Q: The target is 8-oxo-dGTP diphosphatase from Alphaproteobacteria: MTSITPLPTILVAAVALVDDDNRVLIAQRPEGKSLAGLWEFPGGKVETGETPEVALIRELKEELAIDVTEACLAPFTFASHCYENFHLLMPLYVCRRWNGIPRPTEGQTLKWVRAARLGDYDMPPADVPLIAMLRDLL

The starting minibinder is: SEYSEEVQILLALISQNYERLASGRLSPRQREQAEETLSRAKKYLKENYGFTDEEFEEIRRRAEAAAAR

The two are predicted to dock like this:
Amino acid sequence: MTSITPLPTILVAAVALVDDDNRVLIAQRPEGKSLAGLWEFPGGKVETGETPEVALIRELKEELAIDVTEACLAPFTFASHCYENFHLLMPLYVCRRWNGIPRPTEGQTLKWVRAARLGDYDMPPADVPLIAMLRDLL
Amino acid sequence: SEYSEEVQILLALISQNYERLASGRLSPRQREQAEETLSRAKKYLKENYGFTDEEFEEIRRRAEAAAAR
């Protein structure tokens, strides 16, 4: 059961941006960041007073310079993973429409990848189960 | 709102996946994955927030009615 000091839960919203060829955008962290070298879905921590959708809209503008409306963010599934010092809860949304062309604004490397090929990329443990679900969706 | 962000997220996922299941558009594998997402989200809410199966059935009924429109 839980310890006398329960792990804090960190809420992170993530999105699968799906293009017209059913490719998914993944981003590789730049050197000097935690988990450098791993690939992940775009997104970020949900801040106090934000919904996950608002957090995604903010993060997509900051990280990729694209504009997304809340109506275009469809809840799909989630990851729940216990790390050593925290519990991650990460809803994954699907988004097929945005304004602008995704650009790496924070030194990340971007790649459009067919869902069947996502398993070729090193991803954080929490993200790995989401790959199978995207393969079944796309 | 009356629910935490965590609860609101999981309730939205449950509703959306019930709608997906009711759509009649899912392949067998997509149905299995939607059911897995539902099972995991419901378990989380039951264990951490005391939700009941009857509450989830009410969400299912509403989602099925919405999909029929």

A: All structures and binding effects described here come from computational prediction, not laboratory measurement.

Q: Up, down or flat: how does the binder mutation Q30N affect binding?

A: Flat, by prediction, so the starting design remains the current lead. Q30, in helix 2, hydrogen-bonds to the backbone of target D136 and L137. The shorter asparagine hardly reaches them, suggesting those bonds are dispensable.

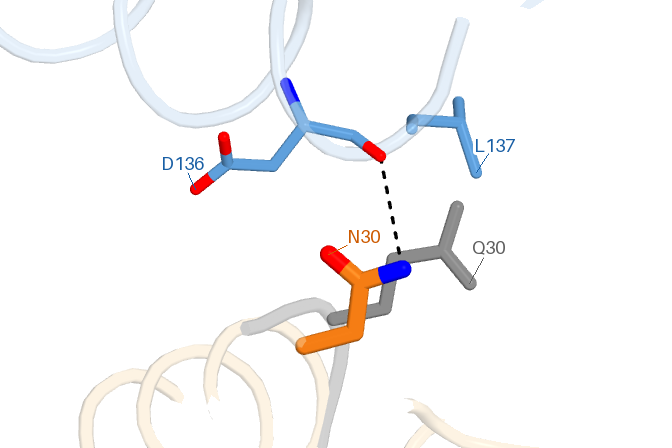
Q30N beside target D136 and L137, with the old side chain gray, the new one orange and target residues blue. Each close-up shows one of several predicted models, with close polar atoms joined by dashes; some don't hold up in repeat predictions, and the text doesn't count them.

Q: Does Y44W gain or lose affinity against the current lead?

A: It loses predicted affinity. Y44, in helix 2, rests against target H87 and L89. Tryptophan may be too bulky there, but the variant has no reliable pose to confirm that.

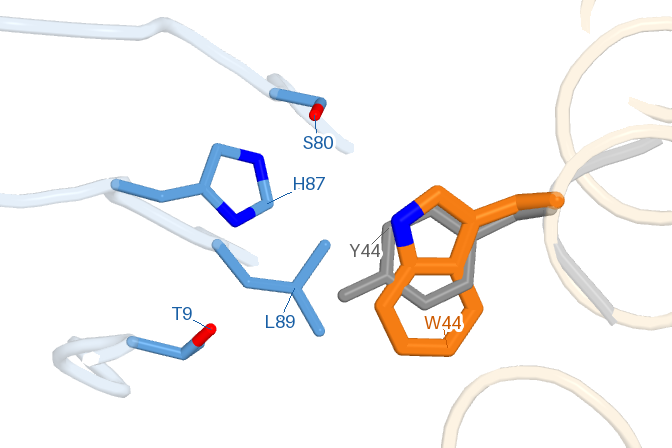
Y44W laid onto the earlier pose, near target H87 and L89.

Q: Before I order Q30K, does it hurt binding?

A: Yes, modelled binding suffers. Lysine might seem a good partner for the target's acidic D136, but this variant cannot be placed confidently, so contacts leave the loss unexplained.

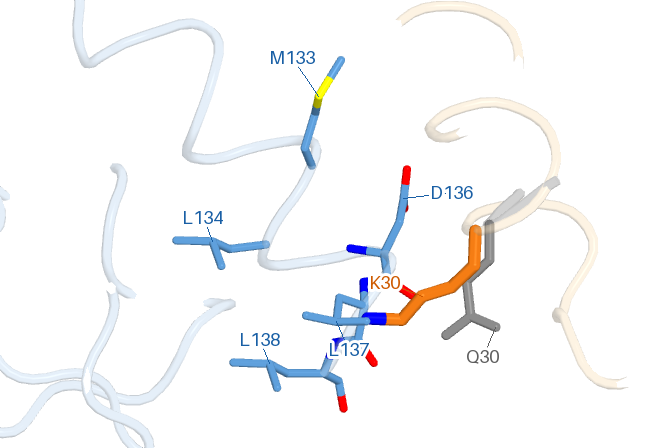
Q30K laid onto the earlier pose, near target D136 and L137.

Q: Do E5A, E36K and S39R together weaken the interaction?

A: Yes, they are predicted to weaken it. Beforehand, binder E5 grazes the target around E50, binder E36 touches target M133, and S39 has no stable partner. The new pose is uncertain, and no single mutation can be blamed.

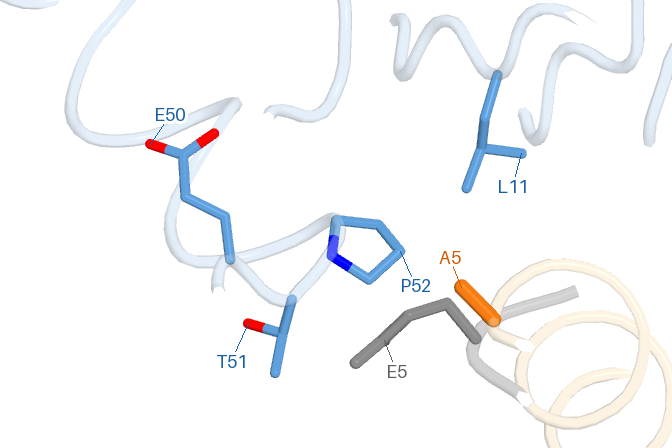
E5A with target L11, E50, T51 and P52.

Q: Does combining A12G, L13I and R40M favour or disfavour binding?

A: It strongly favours predicted binding and becomes the current lead. In helix 1, G12 brushes target P75, while I13 keeps leucine's contacts with target T77 and F78 but loses P75 and F76. In helix 2, M40 gives up a hydrogen bond to the backbone of target F78, still packs against that residue and adds M133. An uncharged side chain plausibly suits this greasy patch, though the three mutations share the credit.

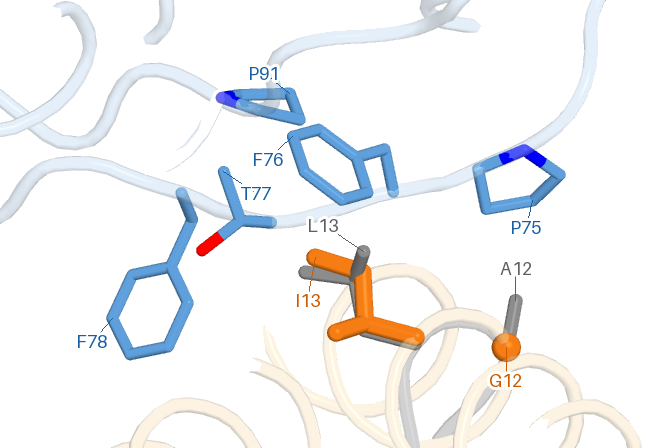
L13I and A12G with target P75, F76, T77 and F78.

Q: With L10D, Q16K and R20E, does the binder hold on more tightly?

A: Seemingly not; its predicted grip loosens greatly. In the current lead, these helix 1 positions lie against target F78, P75 and F76 respectively. No dependable pose emerges, but placing carboxylates against phenylalanines is a likely cost.

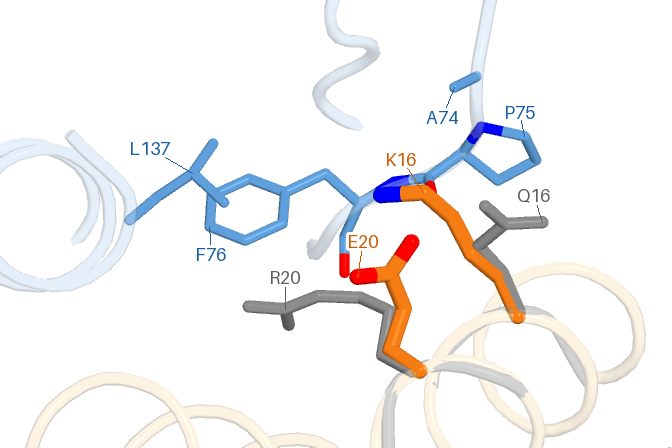
Q16K and R20E laid onto the earlier pose, near target P75 and F76.

Q: Is binding up, down or flat with I9A?

A: Up, in the prediction, and the mutation is kept. Isoleucine touches target L11, P52 and P91; alanine retains only P91. Meanwhile, binder E6 reaches target L11 and binder I13 reaches P91, so a smaller side chain may let helix 1 settle better.

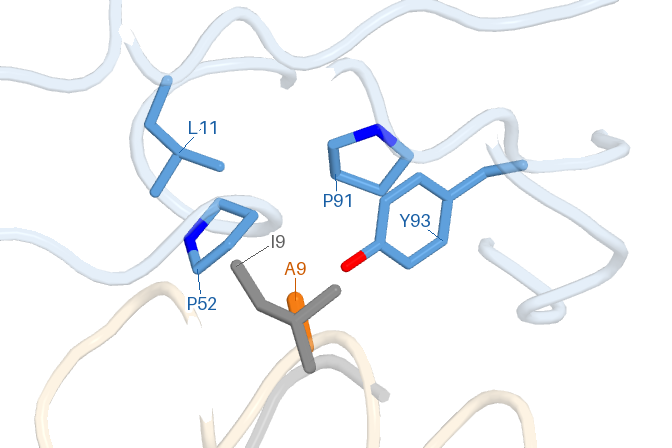
I9A with target L11, P52 and P91.

Q: Does a variant with E5Q, E6D and Q16Y gain or lose affinity?

A: It gains predicted affinity and becomes the current lead. Q5 hydrogen-bonds to the backbone of target E47 and E50, perhaps because a neutral amide approaches this acidic loop more easily. D6 largely withdraws from target T9, L11 and L89. Y16 spreads its ring across target A74, P75 and F76, where glutamine meets only P75. Their separate contributions are unknown.

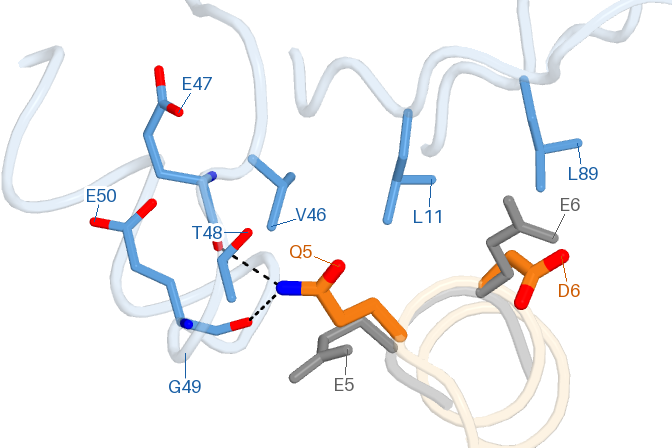
E5Q and E6D with target L11, E47, E50 and L89.

Q: Before I13V, E32R and Y49H go on the order sheet, do they hurt binding?

A: No, they are computed to be essentially neutral, and the current lead stands. V13 keeps target P75 and T77 but loses F78 and P91, while binder L10 picks up target L89. Binder positions 32 and 49 make no lasting contact either way.

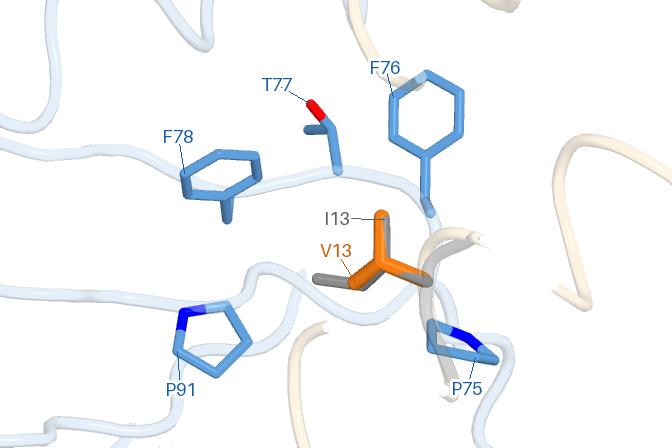
I13V with target P75, T77, F78 and P91.

Q: Do A9V, Q30H and M40F weaken the interaction?

A: Yes, the modelled interaction weakens sharply. V9 regains target L11 and P52, while binder I13 loses target P91 and binder Q5 loses its bond to target E47. H30 preserves the backbone hydrogen bonds, and F40 loses target M133. This fits a preference for a small residue at position 9, without isolating it.

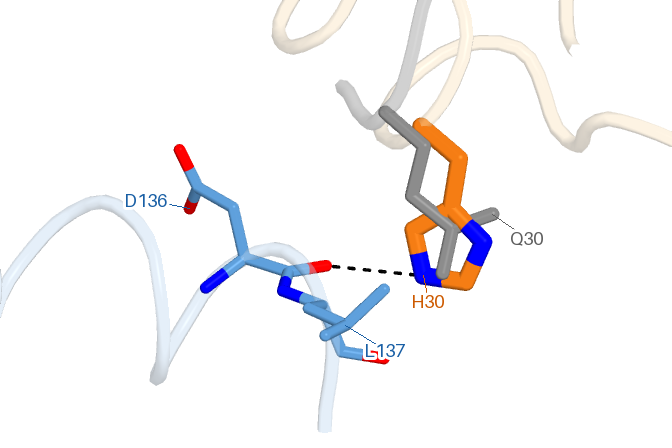
Q30H with target D136 and L137.

Q: Do Y16I, R20L and E36Y favour or disfavour binding?

A: They heavily disfavour it in the prediction. I16 touches only target P75, and L20 lets go of target F76. Y36 settles against target M133, which apparently cannot make up for the reduced coverage by helix 1.

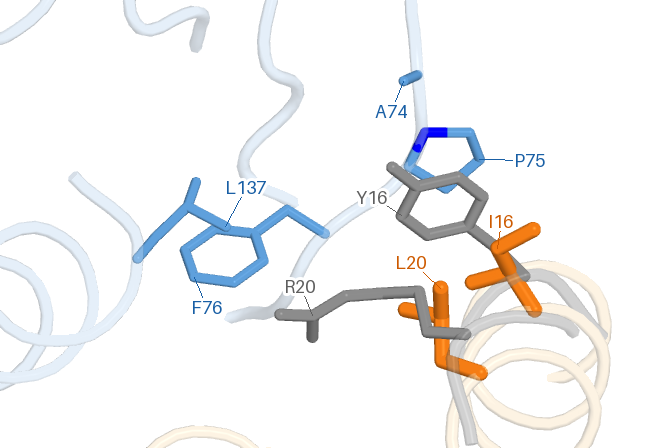
Y16I and R20L with target A74, P75 and F76.

Q: Does R29L hold the target more tightly?

A: Seemingly not; its predicted grip stays similar, so the mutation is not kept. Leucine at this helix 2 position loses arginine's salt bridge and packing with target D136. That pairing may contribute little, as is common when water competes for the charges.

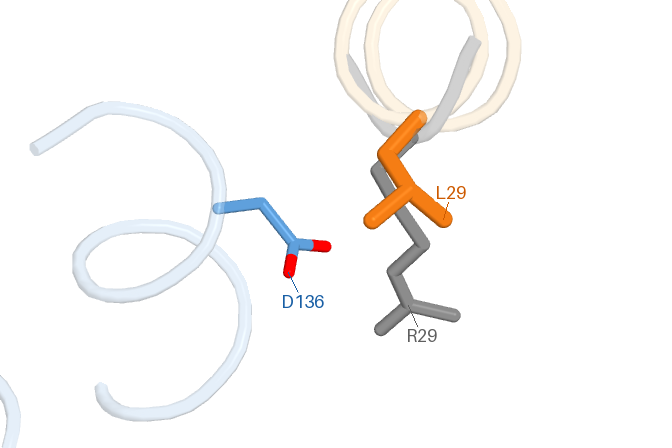
R29L with target D136.

Q: Up, down or flat for R29V, Q33L and E36K?

A: Flat, as modelled, leaving the current lead unchanged. V29 touches target D136 without a salt bridge, and K36 has no steady partner. L33 keeps target F76 and M133 and adds D136 and L137, while binder Q30 loses its bond to D136. Gains and losses may cancel, or simply matter little here.

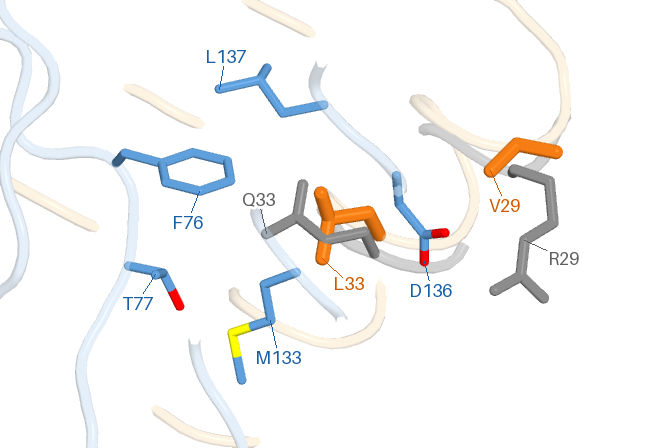
Q33L and R29V with target F76, M133, D136 and L137.

Q: Is affinity gained or lost with Y16M, Q30N and Q33L?

A: Much predicted affinity is lost. M16 gives up target A74 and F76, and binder I13 slips off target P75. N30 again hardly reaches the target, and L33 again broadens its contacts. Both appear in earlier neutral variants, so suspicion falls on removing the tyrosine.

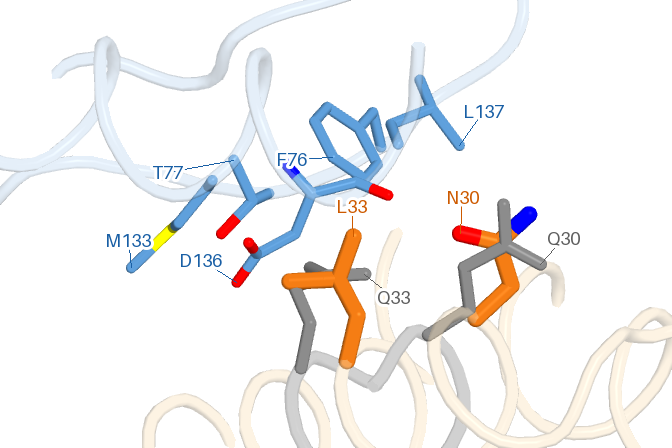
Q33L and Q30N with target F76, M133, D136 and L137.

Q: If I order Q30E, should I expect it to hurt binding?

A: No, it is expected to be about neutral, and the current lead stays. Glutamate cannot donate hydrogen bonds as glutamine does, and those to target D136 and L137 disappear, while binder E36 gains target M133. Again the bonds look optional.

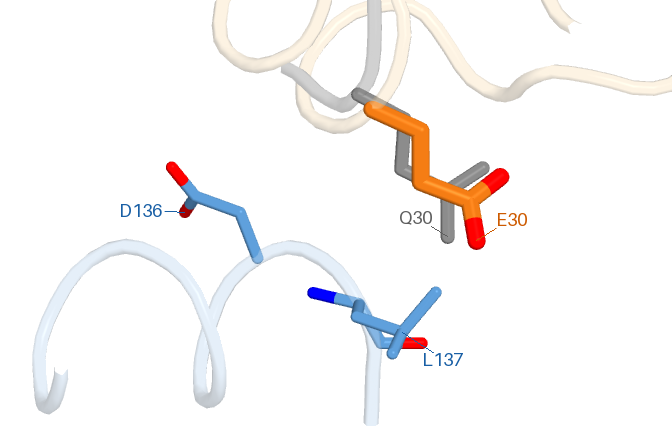
Q30E with target D136 and L137.

Q: Does Q33Y weaken the interaction?

A: No, the computed interaction is essentially unaffected, and glutamine stays. Tyrosine keeps target M133 and trades F76 for A132 and D136, while binder Q30 loses its bond to target L137. Position 33 seems to accept quite different side chains.

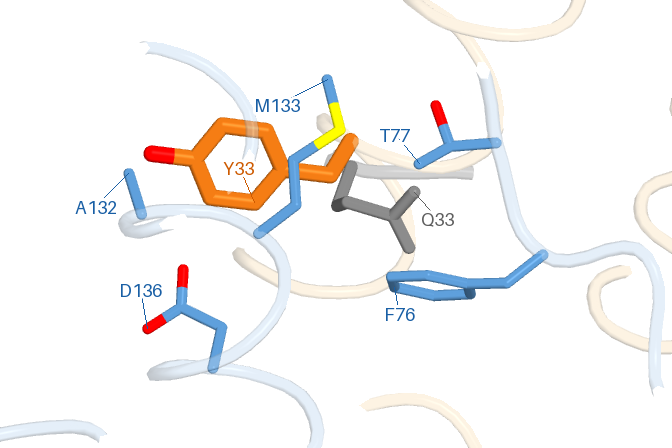
Q33Y with target F76, A132, M133 and D136.

Q: Do G12A, I13L and Y16Q favour or disfavour binding?

A: They strongly disfavour predicted binding. All three restore starting residues: A12 loses glycine's light touch on target P75, L13 exchanges target P91 for F76, and Q16 retreats to P75 alone. M40 is still present, so these helix 1 positions appear to matter as a group in their own right.

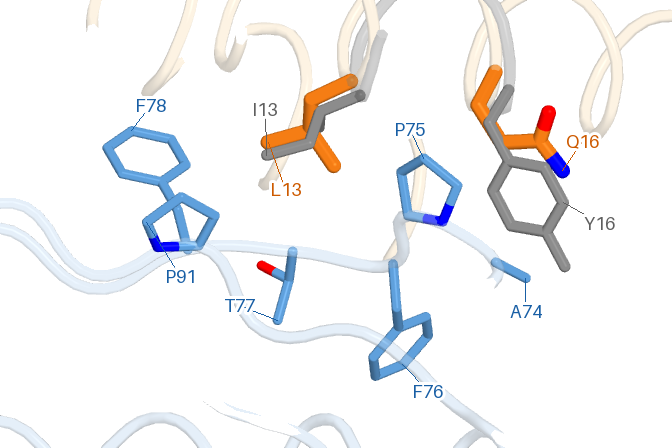
I13L and Y16Q with target A74, P75, F76 and P91.

Q: Which design comes out best overall?

A: The one carrying E5Q, E6D, I9A, A12G, L13I, Q16Y and R40M. It has a confidently modelled interface and is predicted to bind far better than the start: SEYSQDVQALLGIISYNYERLASGRLSPRQREQAEETLSMAKKYLKENYGFTDEEFEEIRRRAEAAAAR

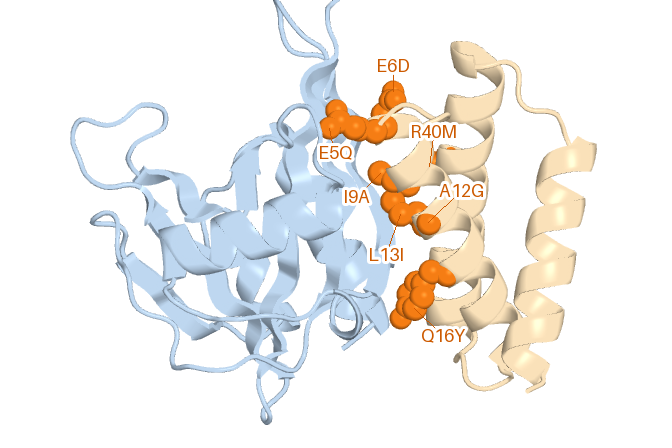
The final complex, with the target pale blue, the binder pale orange and side chains that differ from the start as orange spheres.

Q: What does this target want from a binder?

A: The predictions favour covering the target strand from A74 to F78 with largely nonpolar side chains: leucine at binder position 10, isoleucine or valine at 13, tyrosine at 16 and methionine at 40, which also reaches target M133. They favour a small alanine at 9 against target P91, the only gain traced to a single mutation, and possibly a neutral amide at 5 beside the acidic loop.

Binder N17 and T37 hydrogen-bond to target F76 and T77 respectively, and binder A41 meets target F78, though no round tests them. Binder positions 29 and 33 look tolerant, as does 30 for asparagine or glutamate.

The predictions argue against tryptophan at 44, where tyrosine covers target H87 and L89, and against lysine at 30. Less certainly, since the evidence comes from combined mutations, they disfavour replacing Y16 or R20, or putting a charge at position 10.